# Mutating an antibody Fv against a bacterial DUF2007 domain-containing protein

Target sequence: MKKIIAYVNTLRVHWLVEEMGKIGINEIMVTEYFSPNSQISRFVFLCNDDAIEKAREIIHRIGTTGSLADHFFEVYDVDPNAPDTLSLGQRISPLEE

Starting Fv: VH: EVKLVESGGGLGQPGGSLRLSCATSGFTFSKYEMNWARQPPGKALEWLGFIQQLVLRETTEYSASVKGRFTISRDNSQGILYLQMNTLRAEDSATYYCARLGRPGLDYWGQGTSVTVSS VL: DVLMTQTPLSLPVSLGDQASISCRFSQSLLSEDAIIYVEWYLQKSGQSPKLLIYKTSDRYSGVPDRFSGSGSGTDFTLKISRVEAEDLGVYYCFQQMLNPLTFGGGTKLEIK

This is the structural model for those sequences.
């Protein structure tokens, strides 16, 4: 189990959440960053080791910002005994059909 | 059944204000980005702005044509989207639509409400 | 801002014809392997717009397979393989790639 931090295009967040759900990632913490010319959202989620590259591909294909933020995809080991491994942002889930 | 219904259109004066409402039902309103668009008589659709879902802190974006004059807001408990139109101009005369951003795009639209700004 | 040039402005057809509508953006979109969020809407006379195509080429639920979308870079196309009377109206492309979001200028599909 890894903790992933990535930055995505805010316009694509709802589509990202849908595709991430298809690979079993249903708990994503989102923080929105606002600038005069663009919006970028920070995703923080837990991911099984075997889903990391699928998650990376989804974020690259759907959530690209067209900026250097696209190179930010950081993988951290999770301490299961640490309090509050997903502490910042708001939880987002897939839209209902 | 997903349903969107605009209201509050009518006659406005240049420099005046109007507030449009979009009543929604049939879906969990707070989970959806909501958009406003308009269409002057005989003209093309124009996107006006959106307000993000609750989780994305309901931040807004606007077209250059209305930025600073119009404000989008939402009441998630009532499921109502608003467009506050200030400093009205003749070129704001149009049919105004609300639309929901669903999985495939702007999948549900209201019927529109007409705004006329007379000089 | 992204400007969209939609052509033609008017497209007269006979029923059963193939129709092709083009939308060109003023800016290059992202890398070729990114998903491109271009949508197509049909507005029939006296009605609200209806979603037809999203993600450049995906058909919305209930849209007949005679509608197809394609494109890359700055150039995007909606095709109707066999025009039927219910297809008449004004078609708009829409981009959700960059703020502010923008519609194309519209294409009126009408009988010759």
């Amino acid at each position: 189990m890894k903790k992933i931090i990535a930055y995505v295009n805010t316009l694509r967040v709802h589509w990202l959440v849908e595709e991430m759900g298809k690979i079993g990632i249903n708990e994503i913490m989102v923080t929105e960053y606002f600038s005069p010319n663009s919006q970028i959202s920070r995703f923080v989620f837990l991911c099984n080791d075997d889903a990391i590259e699928k998650a990376r591909e989804i974020i690259h294909r759907i959530g690209t910002t067209g900026s250097l933020a696209d190179h930010f995809f950081e993988v951290y080991d999770v301490d299961p005994n640490a309090p509050d491994t997903l502490s910042l942002g708001q939880r987002i889930s897939p839209l209902e059909e | 059944e997903v349903k969107l219904v605009e209201s509050g259109g009518g006659l406005g004066q240049p420099g005046g204000s109007l507030r449009l409402s979009c009543a929604t039902s049939g879906f969990t309103f707070s989970k959806y980005e909501m958009n406003w668009a308009r269409q002057p008589p005989g003209k093309a659709l124009e996107w006006l702005g959106f307000i993000q879902q609750l989780v994305l802190r309901e931040t807004t974006e606007y077209s250059a044509s209305v930025k600073g004059r119009f404000t989008i807001s939402r009441d998630n408990s009532q499921g109502i989207l608003y467009l506050q139109m200030n400093t009205l101009r003749a070129e704001d005369s149009a049919t105004y639509y609300c639309a929901r951003l669903g999985r495939p795009g702007l999948d549900y639209w209201g019927q529109g409400t007409s705004v006329t700004v007379s000089s | 801002d992204v400007l969209m040039t939609q052509t033609p402005l008017s497209l007269p057809v006979s029923l059963g014809d193939q129709a092709s509508i083009s939308c060109r953006f003023s800016q290059s979109l992202l890398s070729e392997d990114a998903i491109i969020y271009v949508e197509w809407y049909l507005q029939k006379s006296g009605q609200s717009p209806k979603l037809l195509i999203y993600k450049t080429s995906d058909r919305y639920s209930g849209v007949p397979d005679r509608f197809s979308g394609s494109g890359s870079g700055t150039d995007f196309t909606l095709k109707i393989s066999r025009v039927e009377a219910e297809d008449l109206g004004v078609y708009y492309c829409f981009q959700q790639m960059l703020n502010p979001l923008t519609f194309g200028g519209g294409t009126k599909l009408e009988i010759k």

The site combined target helices bearing His14, Trp15, Glu18 and Arg61, strands bearing Val30 and Ile92, and loops bearing Leu11, Arg12 and Leu95. Heavy and light residues belong to the antibody and are numbered sequentially along each chain. Nothing was assayed: all structures and effects on binding are model predictions.

## Round 1: heavy Pro104 to Tyr, light Leu98 to Gln

This pair was predicted to be advantageous and was carried forward. Pro104 had no persistent contact, whereas tyrosine grazed target Trp15; position 98 stayed marginal to target Leu11. Heavy Gly102 gained a backbone hydrogen bond to target His14, while heavy Arg103 lost one to Trp15. Removing proline may have relaxed the loop, but neither mutation was tested alone.

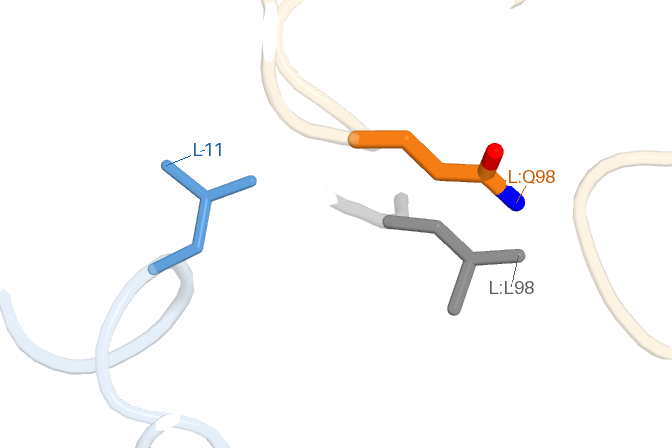
Light Leu98 to Gln beside target Leu11, with the old side chain gray, the new one orange and target residues blue. In every panel, a dashed line is a polar contact in that particular model; the discussion ignores those that don't recur across predictions.

## Round 2: light Tyr37 to Phe

Predicted binding was greatly reduced. Tyr37 had rested against target Trp15 and Ile62, and the variant could not be placed reliably. Only a hydroxyl was removed, and the contacts did not explain the loss.

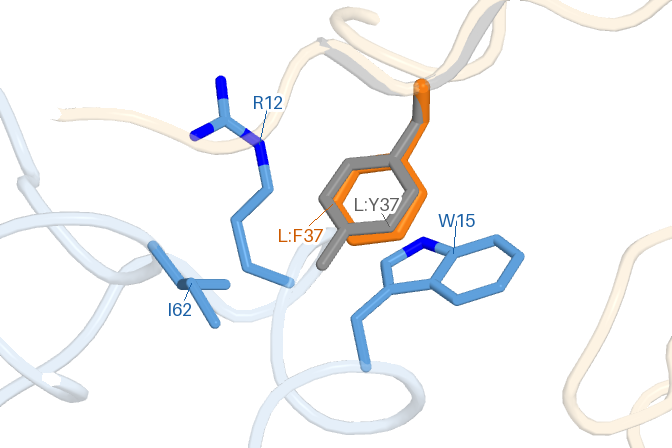
Light Tyr37 to Phe, overlaid on the earlier pose, with target Arg12, Trp15 and Ile62.

## Round 3: heavy Leu101 to Ile, Arg103 to Leu and Gly105 to Ala

This variant was expected to be a much weaker binder, with no dependable pose. Leu101 had contacted target His14 and Trp15, and Gly105 had skimmed Trp15. Arg103 had formed salt bridges with target Glu18 and Glu97, which leucine cannot do, making it a plausible but unproven cause.

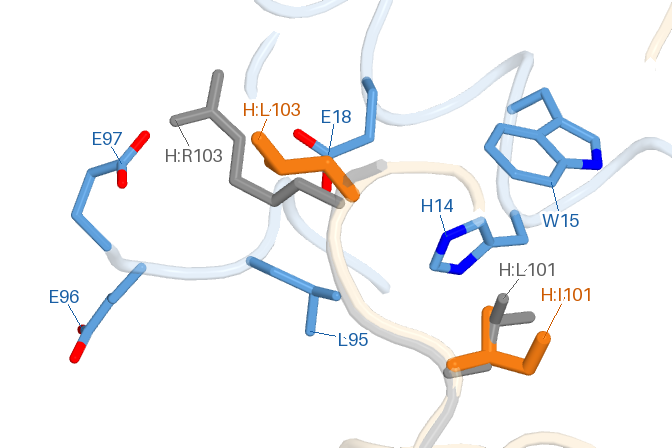
Heavy Arg103 to Leu and Leu101 to Ile, overlaid on the earlier pose, with target His14, Trp15, Glu18 and Glu97.

## Round 4: heavy Tyr32 to Phe, light Leu30 to Asp

The combination was predicted to be severely damaging, and its placement was uncertain. Tyr32 had lain against target Leu95 and hydrogen-bonded to the Glu96 backbone; Leu30 had met target Thr64. Losing the hydroxyl or charging a nonpolar position could each have contributed.

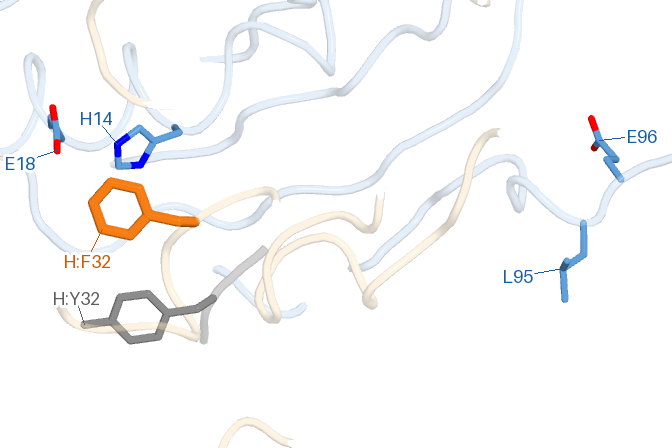
Heavy Tyr32 to Phe near target Leu95 and Glu96.

## Round 5: light Ile35 to Val

Predicted binding was essentially unchanged, and Ile35 was retained. Valine, one carbon shorter, still touched target Arg61 and Ile62 and made a backbone hydrogen bond with Arg61. Light Asp33 gained a hydrogen bond to target His60, without evident benefit.

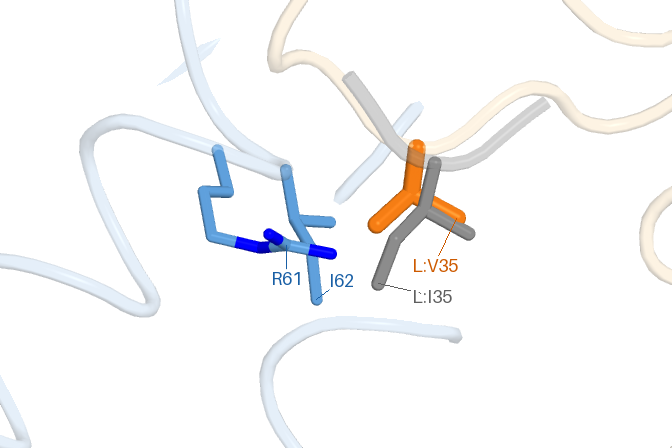
Light Ile35 to Val beside target Arg61 and Ile62.

## Round 6: heavy Tyr104 to Trp, light Leu30 to Met and Met97 to Ile

These mutations were predicted to be highly damaging, leaving no credible complex. Tyr104 had bordered target Trp15, Leu30 had touched target Thr64, and the Met97 backbone had bonded to target Arg12. A larger ring or a branch near that backbone may have fitted poorly.

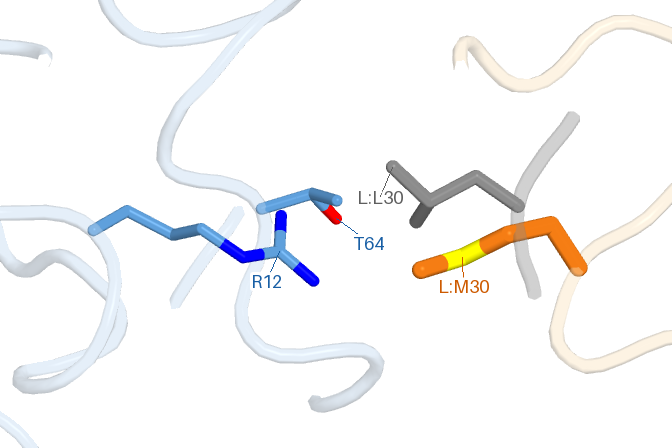
Light Leu30 to Met, overlaid on the earlier pose, with target Arg12 and Thr64.

## Round 7: heavy Arg103 to Ile, light Asp33 to Asn and Leu101 to Arg

A far weaker binder was expected, and no reliable pose emerged. Arg103 again lost the charge that paired with target Glu18 and Glu97. Light Leu101, which had met target Leu11, became charged, and the Asp33 backbone had bonded to target Arg61. The three effects could not be separated.

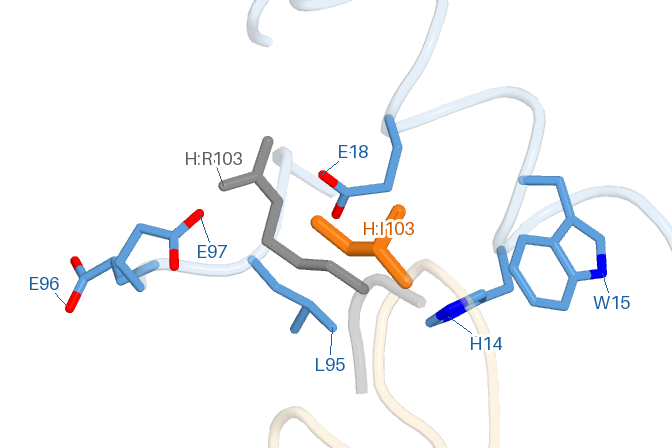
Heavy Arg103 to Ile, overlaid on the earlier pose, with target Glu18, Leu95 and Glu97.

## Round 8: heavy Tyr32 to Lys, Leu56 to Ile and Gly105 to Asn

Predicted binding was sharply reduced, and the arrangement was doubtful. Lysine removed the ring beside target Leu95, isoleucine reshaped the contact with target Val13, Val30 and Glu32, and asparagine added polar bulk near target Trp15. Any of these might have disturbed the fit.

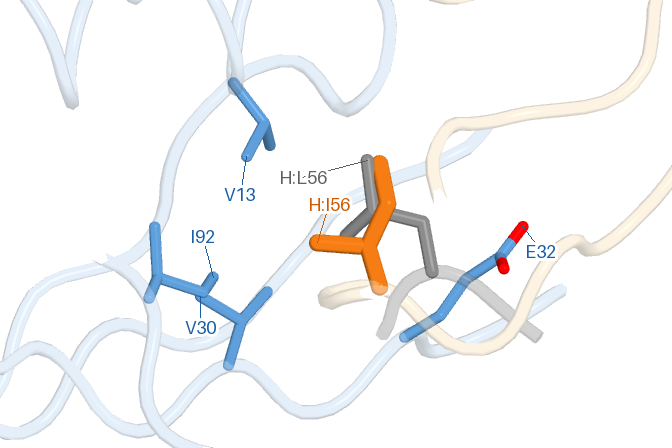
Heavy Leu56 to Ile among target Val13, Val30, Glu32 and Ile92.

## Round 9: light Asn99 to Leu

The mutation was predicted to be tolerated, without clear gain, so Asn99 stayed. Both side chains touched target Leu11, suggesting that extra hydrophobicity offered little here.

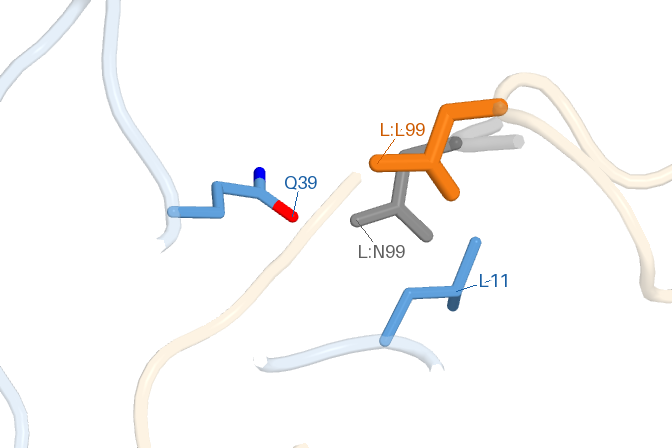
Light Asn99 to Leu near target Leu11 and Gln39.

## Round 10: heavy Lys31 to Tyr and Thr59 to Val

This pair was expected to give a much weaker binder, with no trustworthy placement. Lys31 had only brushed target Leu95 and Glu96, while Thr59 had lain against target Phe34. Losing a positive charge near the acidic tail, or threonine's hydroxyl, may have mattered.

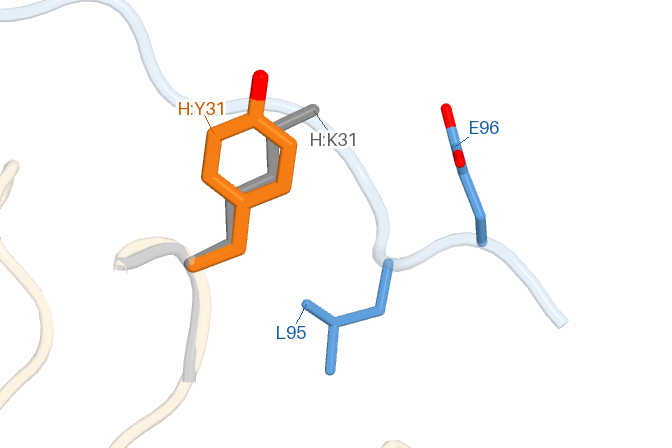
Heavy Lys31 to Tyr, overlaid on the earlier pose, with target Leu95 and Glu96.

## Round 11: heavy Leu56 to Gln, light Tyr37 to Phe

Predicted binding was again greatly reduced, and the complex was poorly defined. Glutamine would put an amide where leucine had met target Val13 and Val30. However, Phe37 alone had fared similarly, so the cost of Gln56 remained unknown.

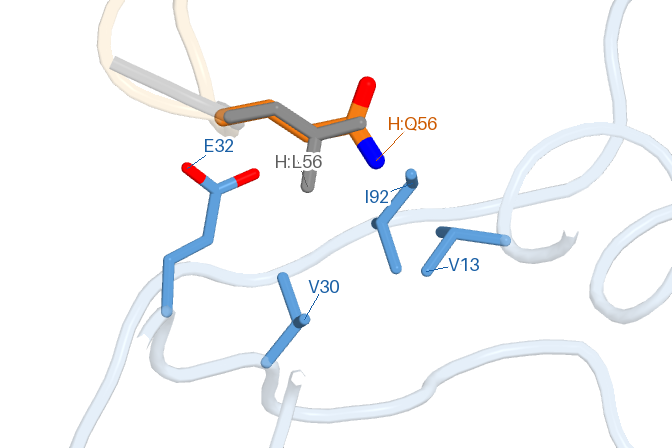
Heavy Leu56 to Gln, overlaid on the earlier pose, with target Val13, Val30 and Glu32.

## Round 12: heavy Gln52 to Arg and Val55 to Ala, light Tyr37 to Phe

This variant was expected to be a much stronger binder and became the best design so far. The longer Arg52 lay against target Thr10, which glutamine had scarcely reached. Val55 had touched target Gln90, Arg91 and Ile92; alanine kept only Ile92. Phe37 preserved the contacts with target Trp15 and Ile62.

Extra reach at 52 or less bulk at 55 may have seated the heavy loop better, though neither was isolated. The predicted damage from Phe37 evidently depended on the surrounding sequence.

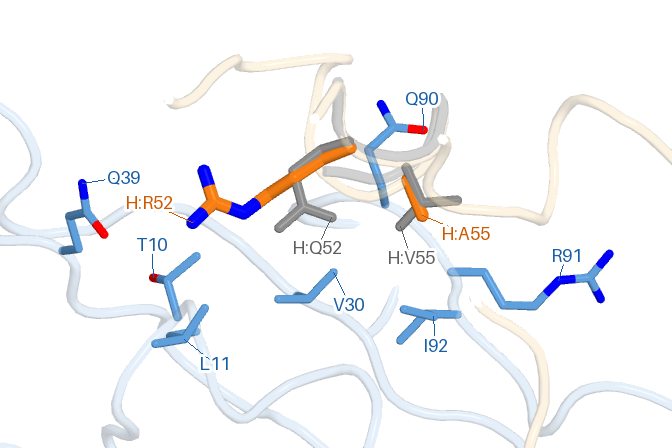
Heavy Val55 to Ala and Gln52 to Arg, with target Thr10, Gln39, Gln90, Arg91 and Ile92.

## Round 13: heavy Gly105 to Ala

Predicted binding was improved, and Ala105 was carried forward. Glycine had grazed target Trp15, yet alanine made no lasting contact. Instead, heavy Tyr104 settled against Trp15 and bonded to it through its backbone, and heavy Arg103 bonded to the target Leu95 backbone. Some contacts were lost, including heavy Gly102 with target His14 and heavy Leu101 with Trp15.

Alanine restricts backbone motion and may have favored a better loop shape. Its presence in round 3 had therefore been a poor guide to its own effect.

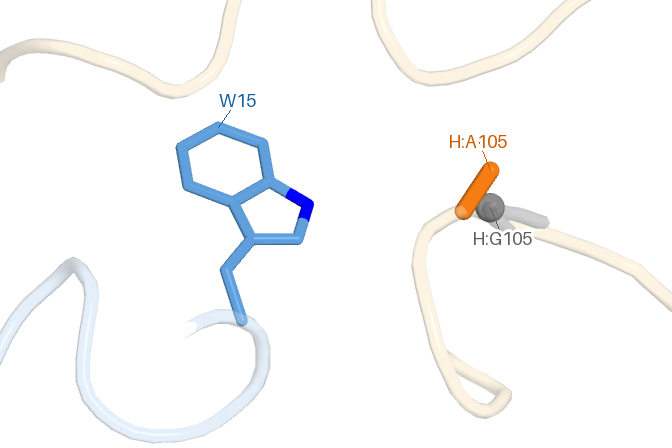
Heavy Gly105 to Ala near target Trp15.

## Round 14: heavy Leu101 to Ile, light Ala34 to Gly and Ile35 to Val

The set was predicted to be strongly damaging. Ile101 still met target His14, Gly34 lost a faint contact with target Thr64, and Val35 kept the backbone bond to target Arg61. Elsewhere, heavy Tyr104 left target Glu18, light Met97 left target Trp15, and light Gln96 lost its hydrogen bond to His14. Since Val35 had earlier been tolerated, the branching of Ile101 or flexibility of Gly34 seemed likelier causes.

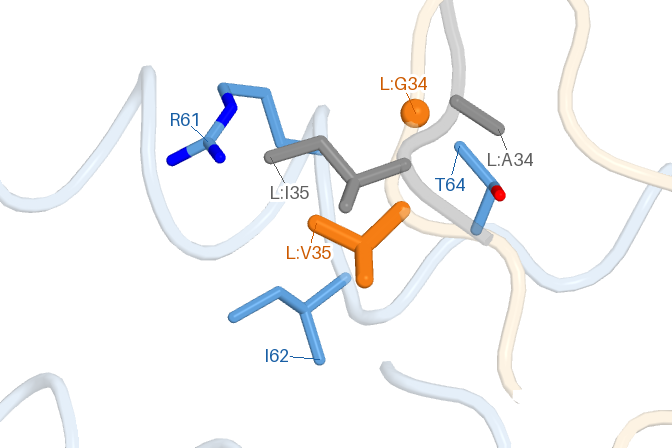
Light Ile35 to Val and Ala34 to Gly beside target Arg61, Ile62 and Thr64.

## Round 15: heavy Phe50 to Asn

A much weaker binder was expected. The ring had covered target Leu11, whereas the small, polar asparagine made no sustained contact. Hydrogen bonds from heavy Arg52 to target Gln39, heavy Arg103 to target Leu95 and light Gln96 to target His14 also disappeared, suggesting that Phe50 supported the wider interface.

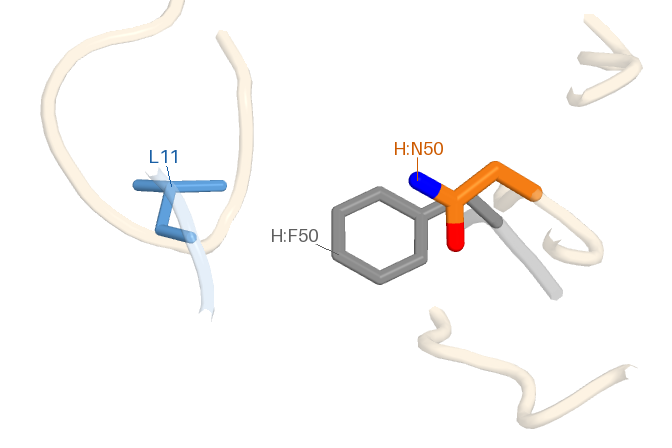
Heavy Phe50 to Asn beside target Leu11.

## Round 16: heavy Gly102 to Asp

This mutation was predicted to be severely damaging, and the model found no convincing pose. Gly102 had sat at the edge of target Leu95. Aspartate may have crowded the loop or been repelled by the target's nearby glutamates.

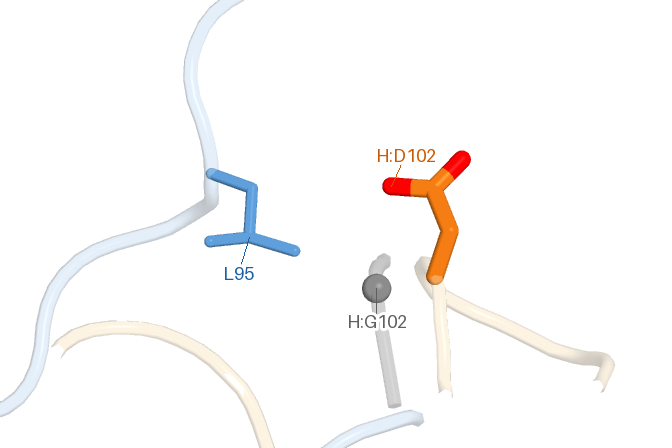
Heavy Gly102 to Asp near target Leu95.

## Round 17: heavy Ala55 to Glu, light Asp33 to Asn and Ile35 to Leu

Predicted binding was reduced. Glu55 still touched target Ile92, but heavy Arg52 lost target Thr10 and Gln39, and heavy Thr59 lost target Phe34. Asn33 bonded to target Arg61 but not His60, and Leu35 lost its hold on Arg61. New heavy backbone bonds to target His14 apparently did not compensate for disturbing both regions.

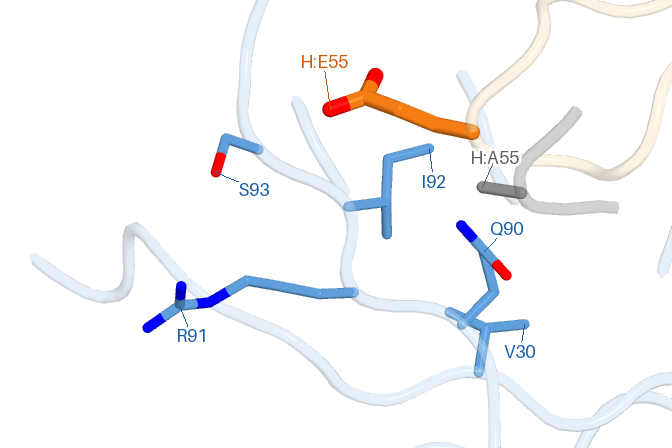
Heavy Ala55 to Glu near target Val30, Arg91 and Ile92.

## Round 18: light Leu30 to Asp and Met97 to Gln

This pair was expected to give a weaker binder. Leu30 had rested on target Arg12, but aspartate made no stable contact despite its opposite charge. Gln97 kept the backbone bond to Arg12 while losing methionine's packing against Arg12 and target Trp15. Light hydrogen bonds to target His14 and His60 also vanished. This surface seemed to favor nonpolar neighbors, which can lie along arginine's hydrocarbon stem.

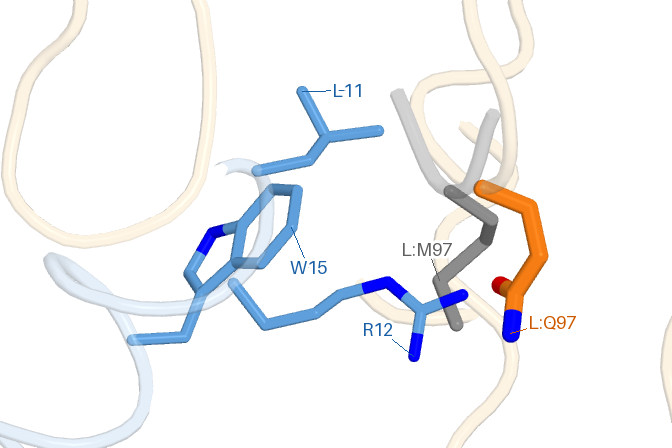
Light Met97 to Gln with target Leu11, Arg12 and Trp15.

## The final design

The best design came from round 13. It carried heavy Arg52, Ala55, Tyr104 and Ala105 with light Phe37 and Gln98. It was expected to be a much stronger binder than the starting Fv, and its interface was modelled with confidence.

Final Fv: VH: EVKLVESGGGLGQPGGSLRLSCATSGFTFSKYEMNWARQPPGKALEWLGFIRQLALRETTEYSASVKGRFTISRDNSQGILYLQMNTLRAEDSATYYCARLGRYALDYWGQGTSVTVSS VL: DVLMTQTPLSLPVSLGDQASISCRFSQSLLSEDAIIFVEWYLQKSGQSPKLLIYKTSDRYSGVPDRFSGSGSGTDFTLKISRVEAEDLGVYYCFQQMQNPLTFGGGTKLEIK

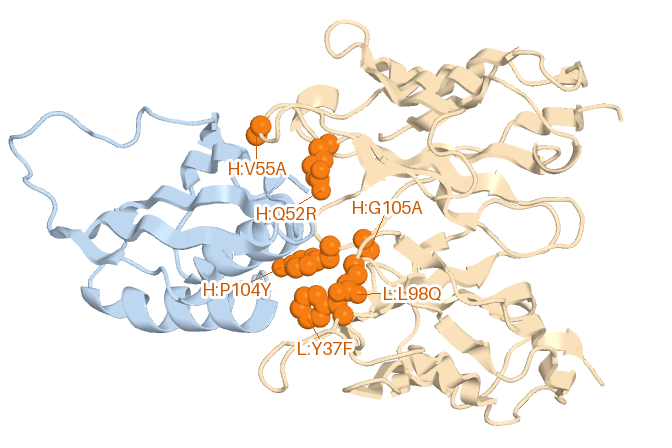
The final complex, with the target pale blue, the binder pale orange and side chains differing from the start as orange spheres.

## What this target wants from a binder

The predictions favored nonpolar cover for target Leu11 from heavy Phe50 and light Leu101, and for target Val13 and Val30 from heavy Leu56. Target Trp15 was surrounded by heavy Tyr104 and light Phe37, Gln96 and Met97, while light Leu30 and Met97 lay along target Arg12. Heavy Leu101 met target His14, and heavy Tyr32 met target Leu95.

The favored polar partners were heavy Arg103 for target Glu18, heavy Arg52 for target Gln39, and light Asp33 for target His60, with isoleucine or valine at light 35 beside target Arg61. Small residues suited heavy 55, 102 and 105.

The clearest mutations to avoid were heavy Phe50 to Asn and Gly102 to Asp, and light Tyr37 to Phe without the accompanying heavy 52 and 55 changes. Hydrophobic replacements for heavy Arg103 and polar ones at light 30 and 97 were also disfavored, although they were tested only in combinations.